# Shaping a nanobody against a four helix bundle protein

The target is a four helix bundle protein from a Bacteroidota bacterium.

Target sequence: MEKQQRSQQLIDRAKEQAIAVINLADALPVTRSADVMARQIIRSAASVGANYRAACRARSHAEFVSKMHDVQEEADETQYWLELLFRKGYIERAVYDVIAKEASELTAIFTASYTTARKNRV

Starting nanobody, numbered sequentially rather than by an antibody scheme: QVQLVESGGGLVQAGDSLRLSCAASGLNDNLYFLGWFRQAPGREREFVASIMASSGRTYGTDSVKGRFAISRDNAKNTMYLQMNSLKPEDTAVYYCAALFAYRGGGFEVYWGQGTQVTVSS

Backbone model:
Amino acid sequence: MEKQQRSQQLIDRAKEQAIAVINLADALPVTRSADVMARQIIRSAASVGANYRAACRARSHAEFVSKMHDVQEEADETQYWLELLFRKGYIERAVYDVIAKEASELTAIFTASYTTARKNRV
Amino acid sequence: QVQLVESGGGLVQAGDSLRLSCAASGLNDNLYFLGWFRQAPGREREFVASIMASSGRTYGTDSVKGRFAISRDNAKNTMYLQMNSLKPEDTAVYYCAALFAYRGGGFEVYWGQGTQVTVSS
């Protein structure tokens, strides 16, 4: 398996998703709830790629497992904020469908990586 | 002005294949996504499949996975949906969509007029 090439592709993919989320957040209405949710989703979406990059540089398997736990949590949290923004009527359905599909795909990928890494510890 | 024109719909029997085309004009560098949505009578429009402009990565909704394939011919500015093993539940108006991301933030969606696909048992 070409782990280094696949890892870099995932780092880049997570970064592209974070940029799309930032773009989405920059168009939210000026309300207290939109401001709070924008701050949260930008943080969580950006953290996916940042924590995954850190996981790829882990000095031990235990550190990798710990970082991957954080990655899959941040990926899942990004889905949560997307859903809230959509249900508040803050983002158009077609835009939500596209952005949320990628968020779901990334969550599945990182959750599977975490689960595999954790099992290899046992 | 962005324009999307679907073609290739029709009446077919279960198990048949169809290929939908979306001719696109007026696309620009802000294109984020090209994709297909569908709407059956009495139902909300739903995502079917997409291709990302920058990476070429494709996605498909679970109900069409393994049966539908999306592709794009950049030279012809045309997107395709190959639909195999069609089922009556695939009956819908199929819409081509383009999503643009702008530097000031936000996304804008453009829709085609739709093409009818009817799958009889």
């Amino acid at each position: 398996m070409e782990k280094q090439q696949r890892s870099q592709q995932l780092i880049d993919r997570a970064k592209e998703q974070a940029i799309a989320v930032i773009n989405l957040a920059d168009a939210l209405p000026v309300t207290r709830s939109a401001d709070v949710m924008a701050r949260q989703i930008i943080r969580s979406a950006a953290s996916v790629g940042a924590n995954y990059r850190a996981a790829c540089r882990a000095r031990s398997h235990a550190e990798f497992v710990s970082k991957m736990h954080d990655v899959q949590e941040e990926a899942d949290e990004t889905q949560y904020w997307l859903e809230l923004l959509f249900r508040k009527g803050y983002i158009e359905r077609a835009v939500y469908d596209v952005i949320a599909k990628e968020a779901s795909e990334l969550t599945a990928i990182f959750t599977a990586s975490y689960t595999t890494a954790r099992k290899n510890r046992v | 002005q962005v324009q999307l024109v679907e073609s290739g719909g029709g009446l077919v029997q279960a198990g048949d294949s169809l290929r939908l085309s979306c001719a696109a004009s007026g696309l620009n560098d802000n294109l984020y996504f090209l994709g297909w949505f569908r709407q059956a009578p009495g139902r909300e429009r739903e995502f079917v499949a997409s291709i990302m402009a920058s990476s070429g990565r494709t996605y498909g909704t679970d109900s069409v996975k393994g049966r539908f394939a999306i592709s794009r011919d950049n030279a012809k500015n045309t997107m395709y949906l190959q639909m195999n093993s069609l089922k009556p539940e695939d009956t819908a108006v199929y819409y081509c969509a383009a999503l643009f991301a702008y530097r000031g933030g936000g996304f804008e969606v453009y829709w085609g007029q739709g093409t009818q696909v009817t799958v009889s048992s």

Every structure and every effect on binding described here comes from computation, not experiment.

## 1. Arg57 and Gly106

What happens when the starting nanobody, our baseline, takes Arg57 to Ser and Gly106 to His? Arg57, in CDR2, lies against the target's like-charged Arg13, while the backbone of Gly106, in CDR3, hydrogen bonds to target Asn23.

The design underperforms badly in silico and is dropped. Ser57 still meets target Arg13, but His106 finds no stable partner, suggesting that the loop needs glycine's flexibility here.

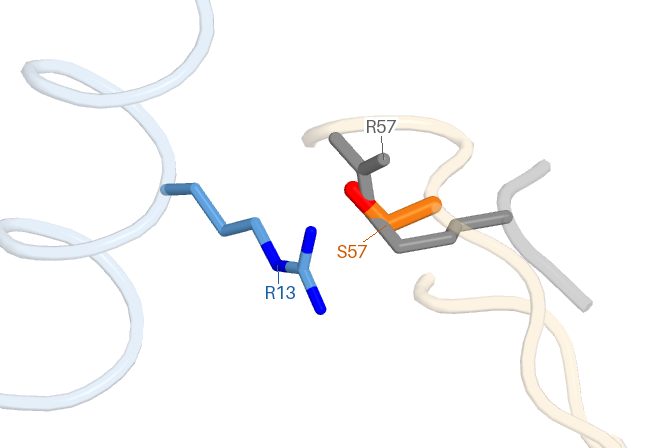
Arg57 to Ser beside target Arg13, with the old side chain gray, the new one orange and target residues blue. The close-ups each come from a single predicted structure, whose polar contacts are dashed; the text goes by what most predictions agree on, which may be fewer bonds.

## 2. Gly104 and Gly106

How does CDR3 respond to Gly104 to Asn with Gly106 to Tyr? Gly104 only grazes target Asp26, whereas Gly106 bonds to target Asn23.

This pair greatly underperforms the baseline. No reliable pose emerges to explain why, though replacing Gly106 is again a suspect.

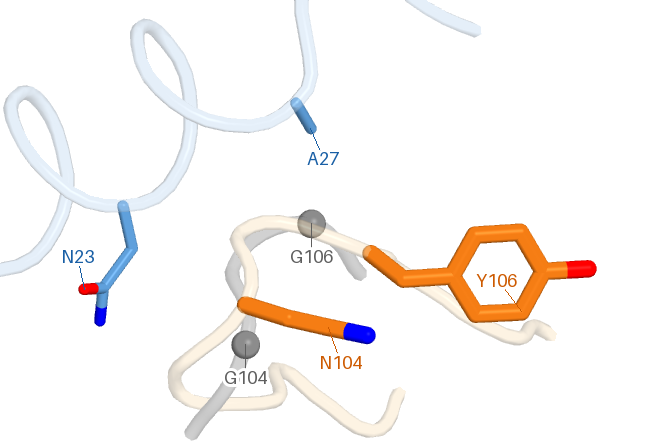
Gly106 to Tyr and Gly104 to Asn, with target Asn23 and Ala27.

## 3. Tyr59 and Gly104

What about Tyr59 to Gly with Gly104 to Arg? In CDR2, Tyr59 rests on target Lys101, Glu102 and Glu105 and hydrogen bonds to Glu102; Gly104 skims target Asp26.

The prediction hardly moves, so the baseline stays. Gly59 loses those contacts and Arg104 remains peripheral, but a new salt bridge from binder Arg57 to target Glu102 may compensate.

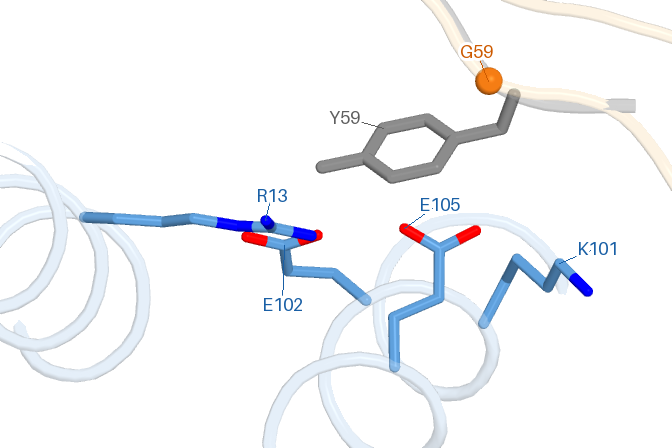
Tyr59 to Gly, with target Arg13, Lys101, Glu102 and Glu105.

## 4. Tyr102 and Phe107

What follows from Tyr102 to Gly and Phe107 to Leu in CDR3? Tyr102 brushes target Asn23, while Phe107 nestles among target Ala20, Asn23, Leu24, Val95 and Ile99.

In silico, the design underperforms by a wide margin. Gly102 has no steady contact, Leu107 keeps only target Leu24 and Val95, and binder Gly106 loses a hydrogen bond. Leucine probably fills this mostly hydrophobic patch less well.

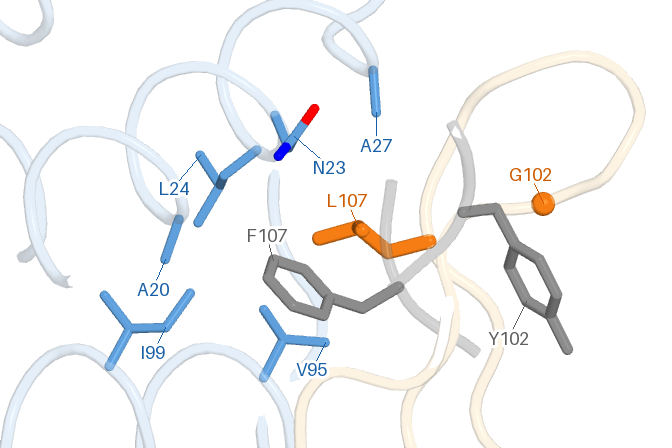
Phe107 to Leu and Tyr102 to Gly, with target Ala20, Asn23, Leu24, Val95 and Ile99.

## 5. Arg57 and Tyr59

Does swapping two CDR2 residues, Arg57 to Tyr and Tyr59 to Arg, matter? Arg57 adjoins target Arg13, and Tyr59 covers target Lys101, Glu102 and Glu105.

The swap underperforms severely. Arginine might seem suited to those glutamates, but without a trustworthy pose the cause stays unknown.

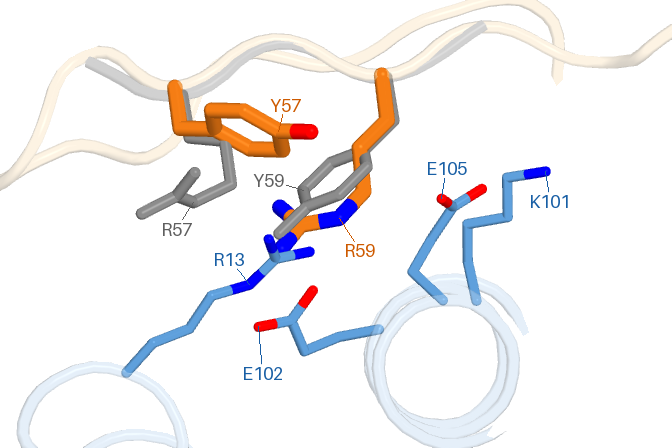
Tyr59 to Arg and Arg57 to Tyr laid onto the baseline pose, with target Arg13, Lys101, Glu102 and Glu105.

## 6. Leu99 and Tyr102

What do Leu99 to Ile and Tyr102 to Phe do in CDR3? Leu99 sits against target Val95 and Val98, and Tyr102 just reaches target Asn23.

The design strongly outperforms the baseline in silico and replaces it. Binder Ile99 now meets target Ala94 and Val98, while Phe102 stays marginal. Different branching may suit this hydrophobic surface, but the contacts hardly explain so large a gain, and neither substitution is tested alone.

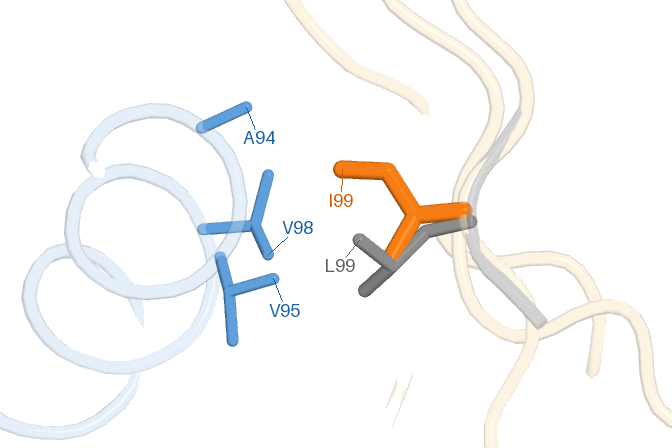
Leu99 to Ile, with target Ala94, Val95 and Val98.

## 7. Gly104 and Gly105

How do Gly104 to Leu and Gly105 to Ala fare? Gly104 now grazes target Asn23, to which the Gly105 backbone hydrogen bonds.

They roughly match the baseline and are not kept. Leu104 touches the target only lightly, while Ala105 settles against target Asp26 and Ala27, perhaps offsetting its lost bond.

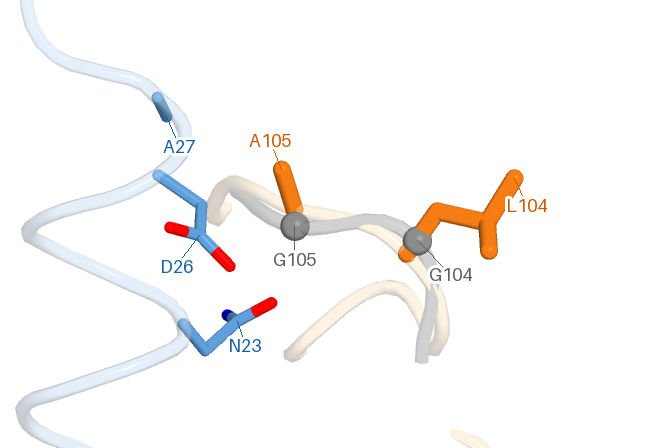
Gly105 to Ala and Gly104 to Leu, with target Asn23, Asp26 and Ala27.

## 8. Tyr32 and Phe107

What if Tyr32 to Trp, in CDR1, accompanies Phe107 to Leu? Tyr32 contacts target Ala20 and Val98; Phe107 contacts target Asn23, Leu24 and Val95.

The result heavily underperforms in silico. Trp32 meets target Ala20 and Ile99, and Leu107 meets target Leu24 and Ala27, so contacts with both valines are lost. A second setback with Leu107 suggests that the phenyl ring matters, although tryptophan may contribute.

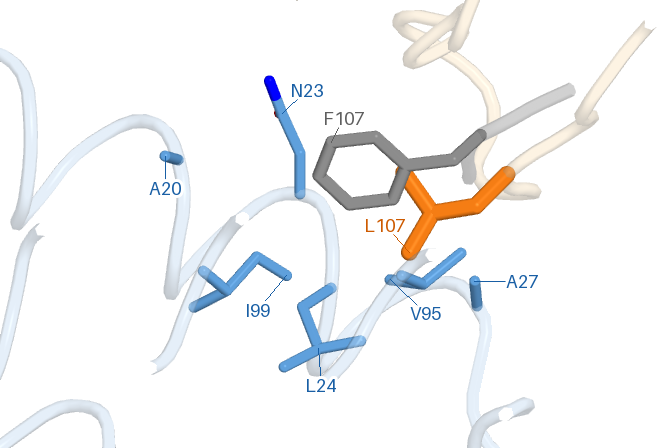
Phe107 to Leu, with target Asn23, Leu24, Ala27 and Val95.

## 9. Tyr32 and Gly104

Where do Tyr32 to Asp and Gly104 to Thr lead? Tyr32 leans on target Ala20 and Val98, and Gly104 skims target Asn23.

This design falls far below the baseline. Asp32 merely brushes target Asn23, and Thr104 holds no lasting contact. A short, charged side chain is probably a poor replacement for a ring covering nonpolar residues.

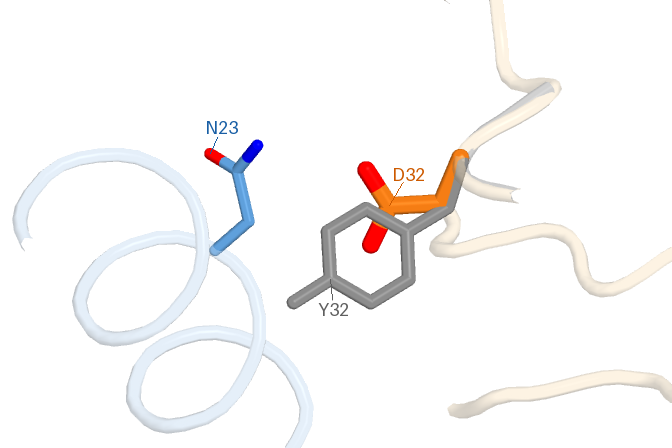
Tyr32 to Asp near target Asn23, with the old binder laid onto the new pose.

## 10. Phe33 and Gly105

What comes of Phe33 to Tyr and Gly105 to Tyr? Phe33, in CDR1, rests on target Val98, and Gly105 bonds to target Asn23.

Computed performance is about level, and the baseline stands. Tyr33 retains target Val98, so the hydroxyl seems tolerated. Tyr105 only grazes target Ala27, but new contacts, including binder Arg103 against target Asp26, may make up the difference.

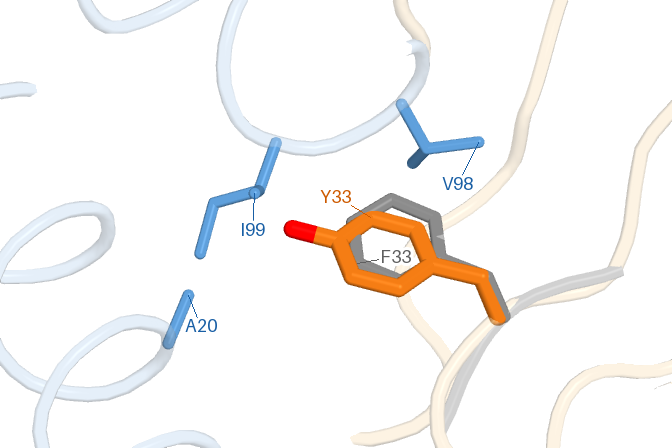
Phe33 to Tyr near target Ala20, Val98 and Ile99, with the old binder laid onto the new pose.

## 11. Tyr59 and Ala101

Do Tyr59 to Phe and Ala101 to Gly change anything? Tyr59 bonds to target Glu102 and touches target Lys101 and Glu105; Ala101, in CDR3, brushes target Asn23.

The design essentially ties in silico and is set aside. Phe59 lies on target Val98, Lys101 and Glu102, and Gly101 stays marginal. The hydroxyl appears dispensable, perhaps because binder Arg57 again pairs with target Glu102.

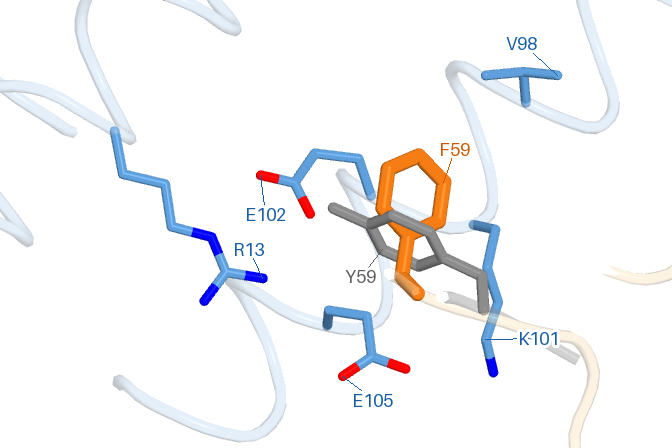
Tyr59 to Phe, with target Val98, Lys101, Glu102 and Glu105.

## 12. Ile99 and Gly105

How about Ile99 to Ala with Gly105 to Leu? Binder Ile99 contacts target Ala94 and Val98, and the Gly105 backbone bonds to target Asn23.

This design outperforms in silico and becomes the baseline. Ala99 scarcely reaches target Val95, but binder Phe33 spreads onto target Ala94 and Val95, and Leu105 bonds backbone to backbone with target Ala27. Alanine may make room for the ring, though either substitution could drive the gain.

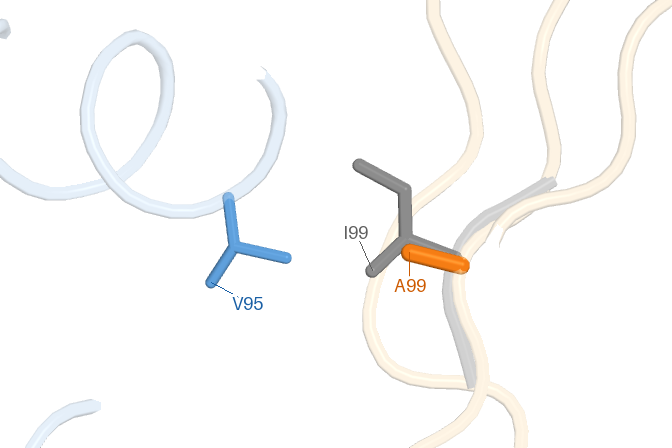
Ile99 to Ala near target Val95, with the old binder laid onto the new pose.

## 13. Ser55 and Tyr59

What is the effect of Ser55 to Lys and Tyr59 to Thr? These CDR2 residues touch target Glu16 and Glu102, respectively.

The pair performs on a par with the baseline, which stays. Lys55 meets target Glu16 without a salt bridge, while Thr59 touches target Lys101 and hydrogen bonds to target Glu102. This polar region seems permissive.

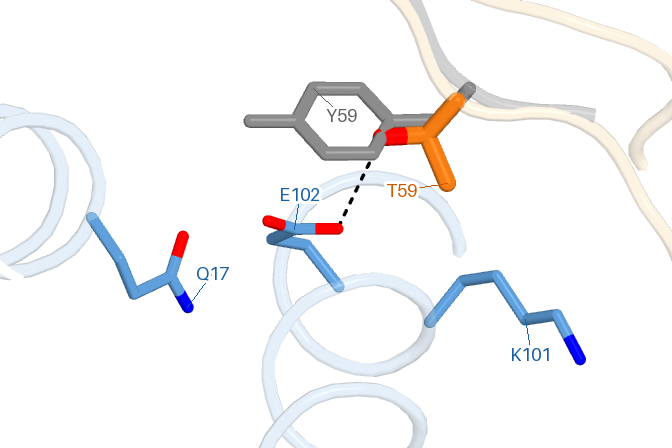
Tyr59 to Thr, with target Gln17, Lys101 and Glu102.

## 14. Phe33 and Gly104

How does the binder take Phe33 to Leu and Gly104 to Pro? Phe33 spans target Ala94, Val95 and Val98, and Gly104 now shares a backbone hydrogen bond with target Asp26.

It underperforms sharply in silico. Leu33 keeps only target Val98, Pro104 moves onto target Val30, and the backbone bonds at binder positions 104 and 105 vanish. Both the missing ring and proline's rigid backbone, which lacks an amide hydrogen, are plausible causes.

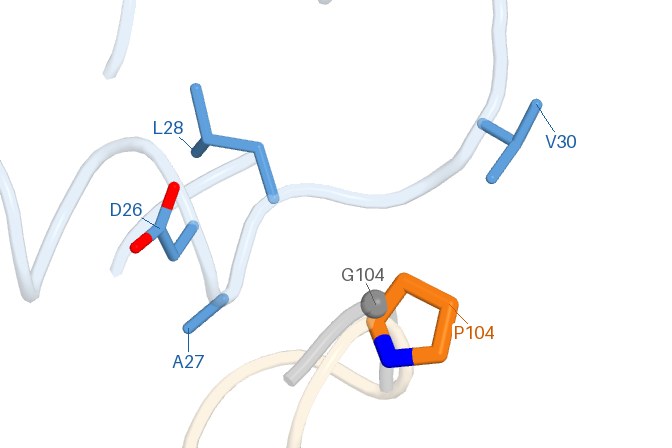
Gly104 to Pro, with target Asp26, Ala27, Leu28 and Val30.

## 15. Gly104 and Val109

What results from Gly104 to Leu and Val109 to Met? Gly104 bonds to target Asp26, and Val109, also in CDR3, rests on target Glu92.

The design markedly underperforms, and its pose shifts. Leu104 loses the bond, Met109 reaches target Ala94 and Val95, and binder Tyr32 and Phe33 both lose contacts. Methionine may crowd Phe33; Leu104, tolerated in design 7, may cost more now that there is a bond to lose.

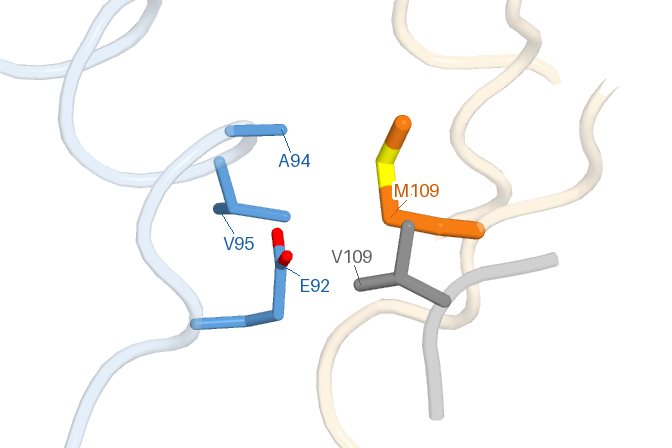
Val109 to Met, with target Glu92, Ala94 and Val95.

## What this target wants

Design 12 is the overall best, far outperforming the start in silico. It carries Leu99 to Ala, Tyr102 to Phe and Gly105 to Leu.

Final sequence: QVQLVESGGGLVQAGDSLRLSCAASGLNDNLYFLGWFRQAPGREREFVASIMASSGRTYGTDSVKGRFAISRDNAKNTMYLQMNSLKPEDTAVYYCAAAFAFRGLGFEVYWGQGTQVTVSS

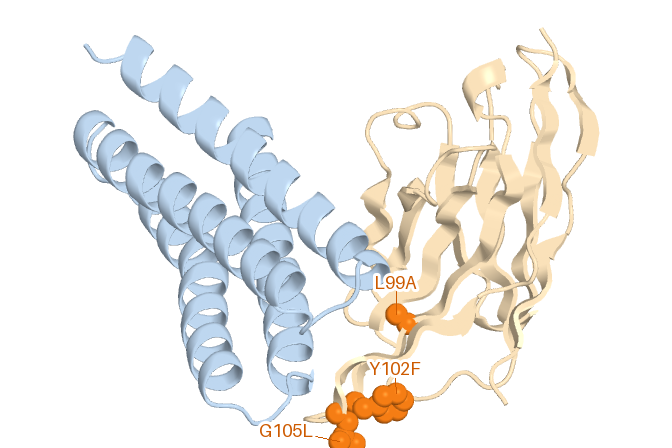
The final complex, with the target pale blue, the binder pale orange and side chains that differ from the start as orange spheres.

The predictions favor aromatic rings on the target's hydrophobic helical surface. Binder Tyr32 covers target Ala20 and Leu24, binder Phe33 covers target Ala94, Val95 and Val98, and binder Phe107 covers target Leu24, Ala27, Ile91 and Val95. The framework's Phe37, Phe47 and Trp111 extend this packing.

They also favor a small residue at binder position 99 together with Leu105, and glycines at 104 and 106, in a loop whose backbone bonds to target Asp26 and Ala27. Binder positions 55 and 59 accept more variety, while binder Arg57, Asp62 and Lys65 form modelled salt bridges with target Glu16, Lys101 and Glu105, respectively.

In the binder, the predictions disfavor leucine at 33 or 107, aspartate or tryptophan at 32, bulky residues at 106, proline at 104, methionine at 109 and swapping residues 57 and 59. Each warning is an inference, because every substitution comes paired with another.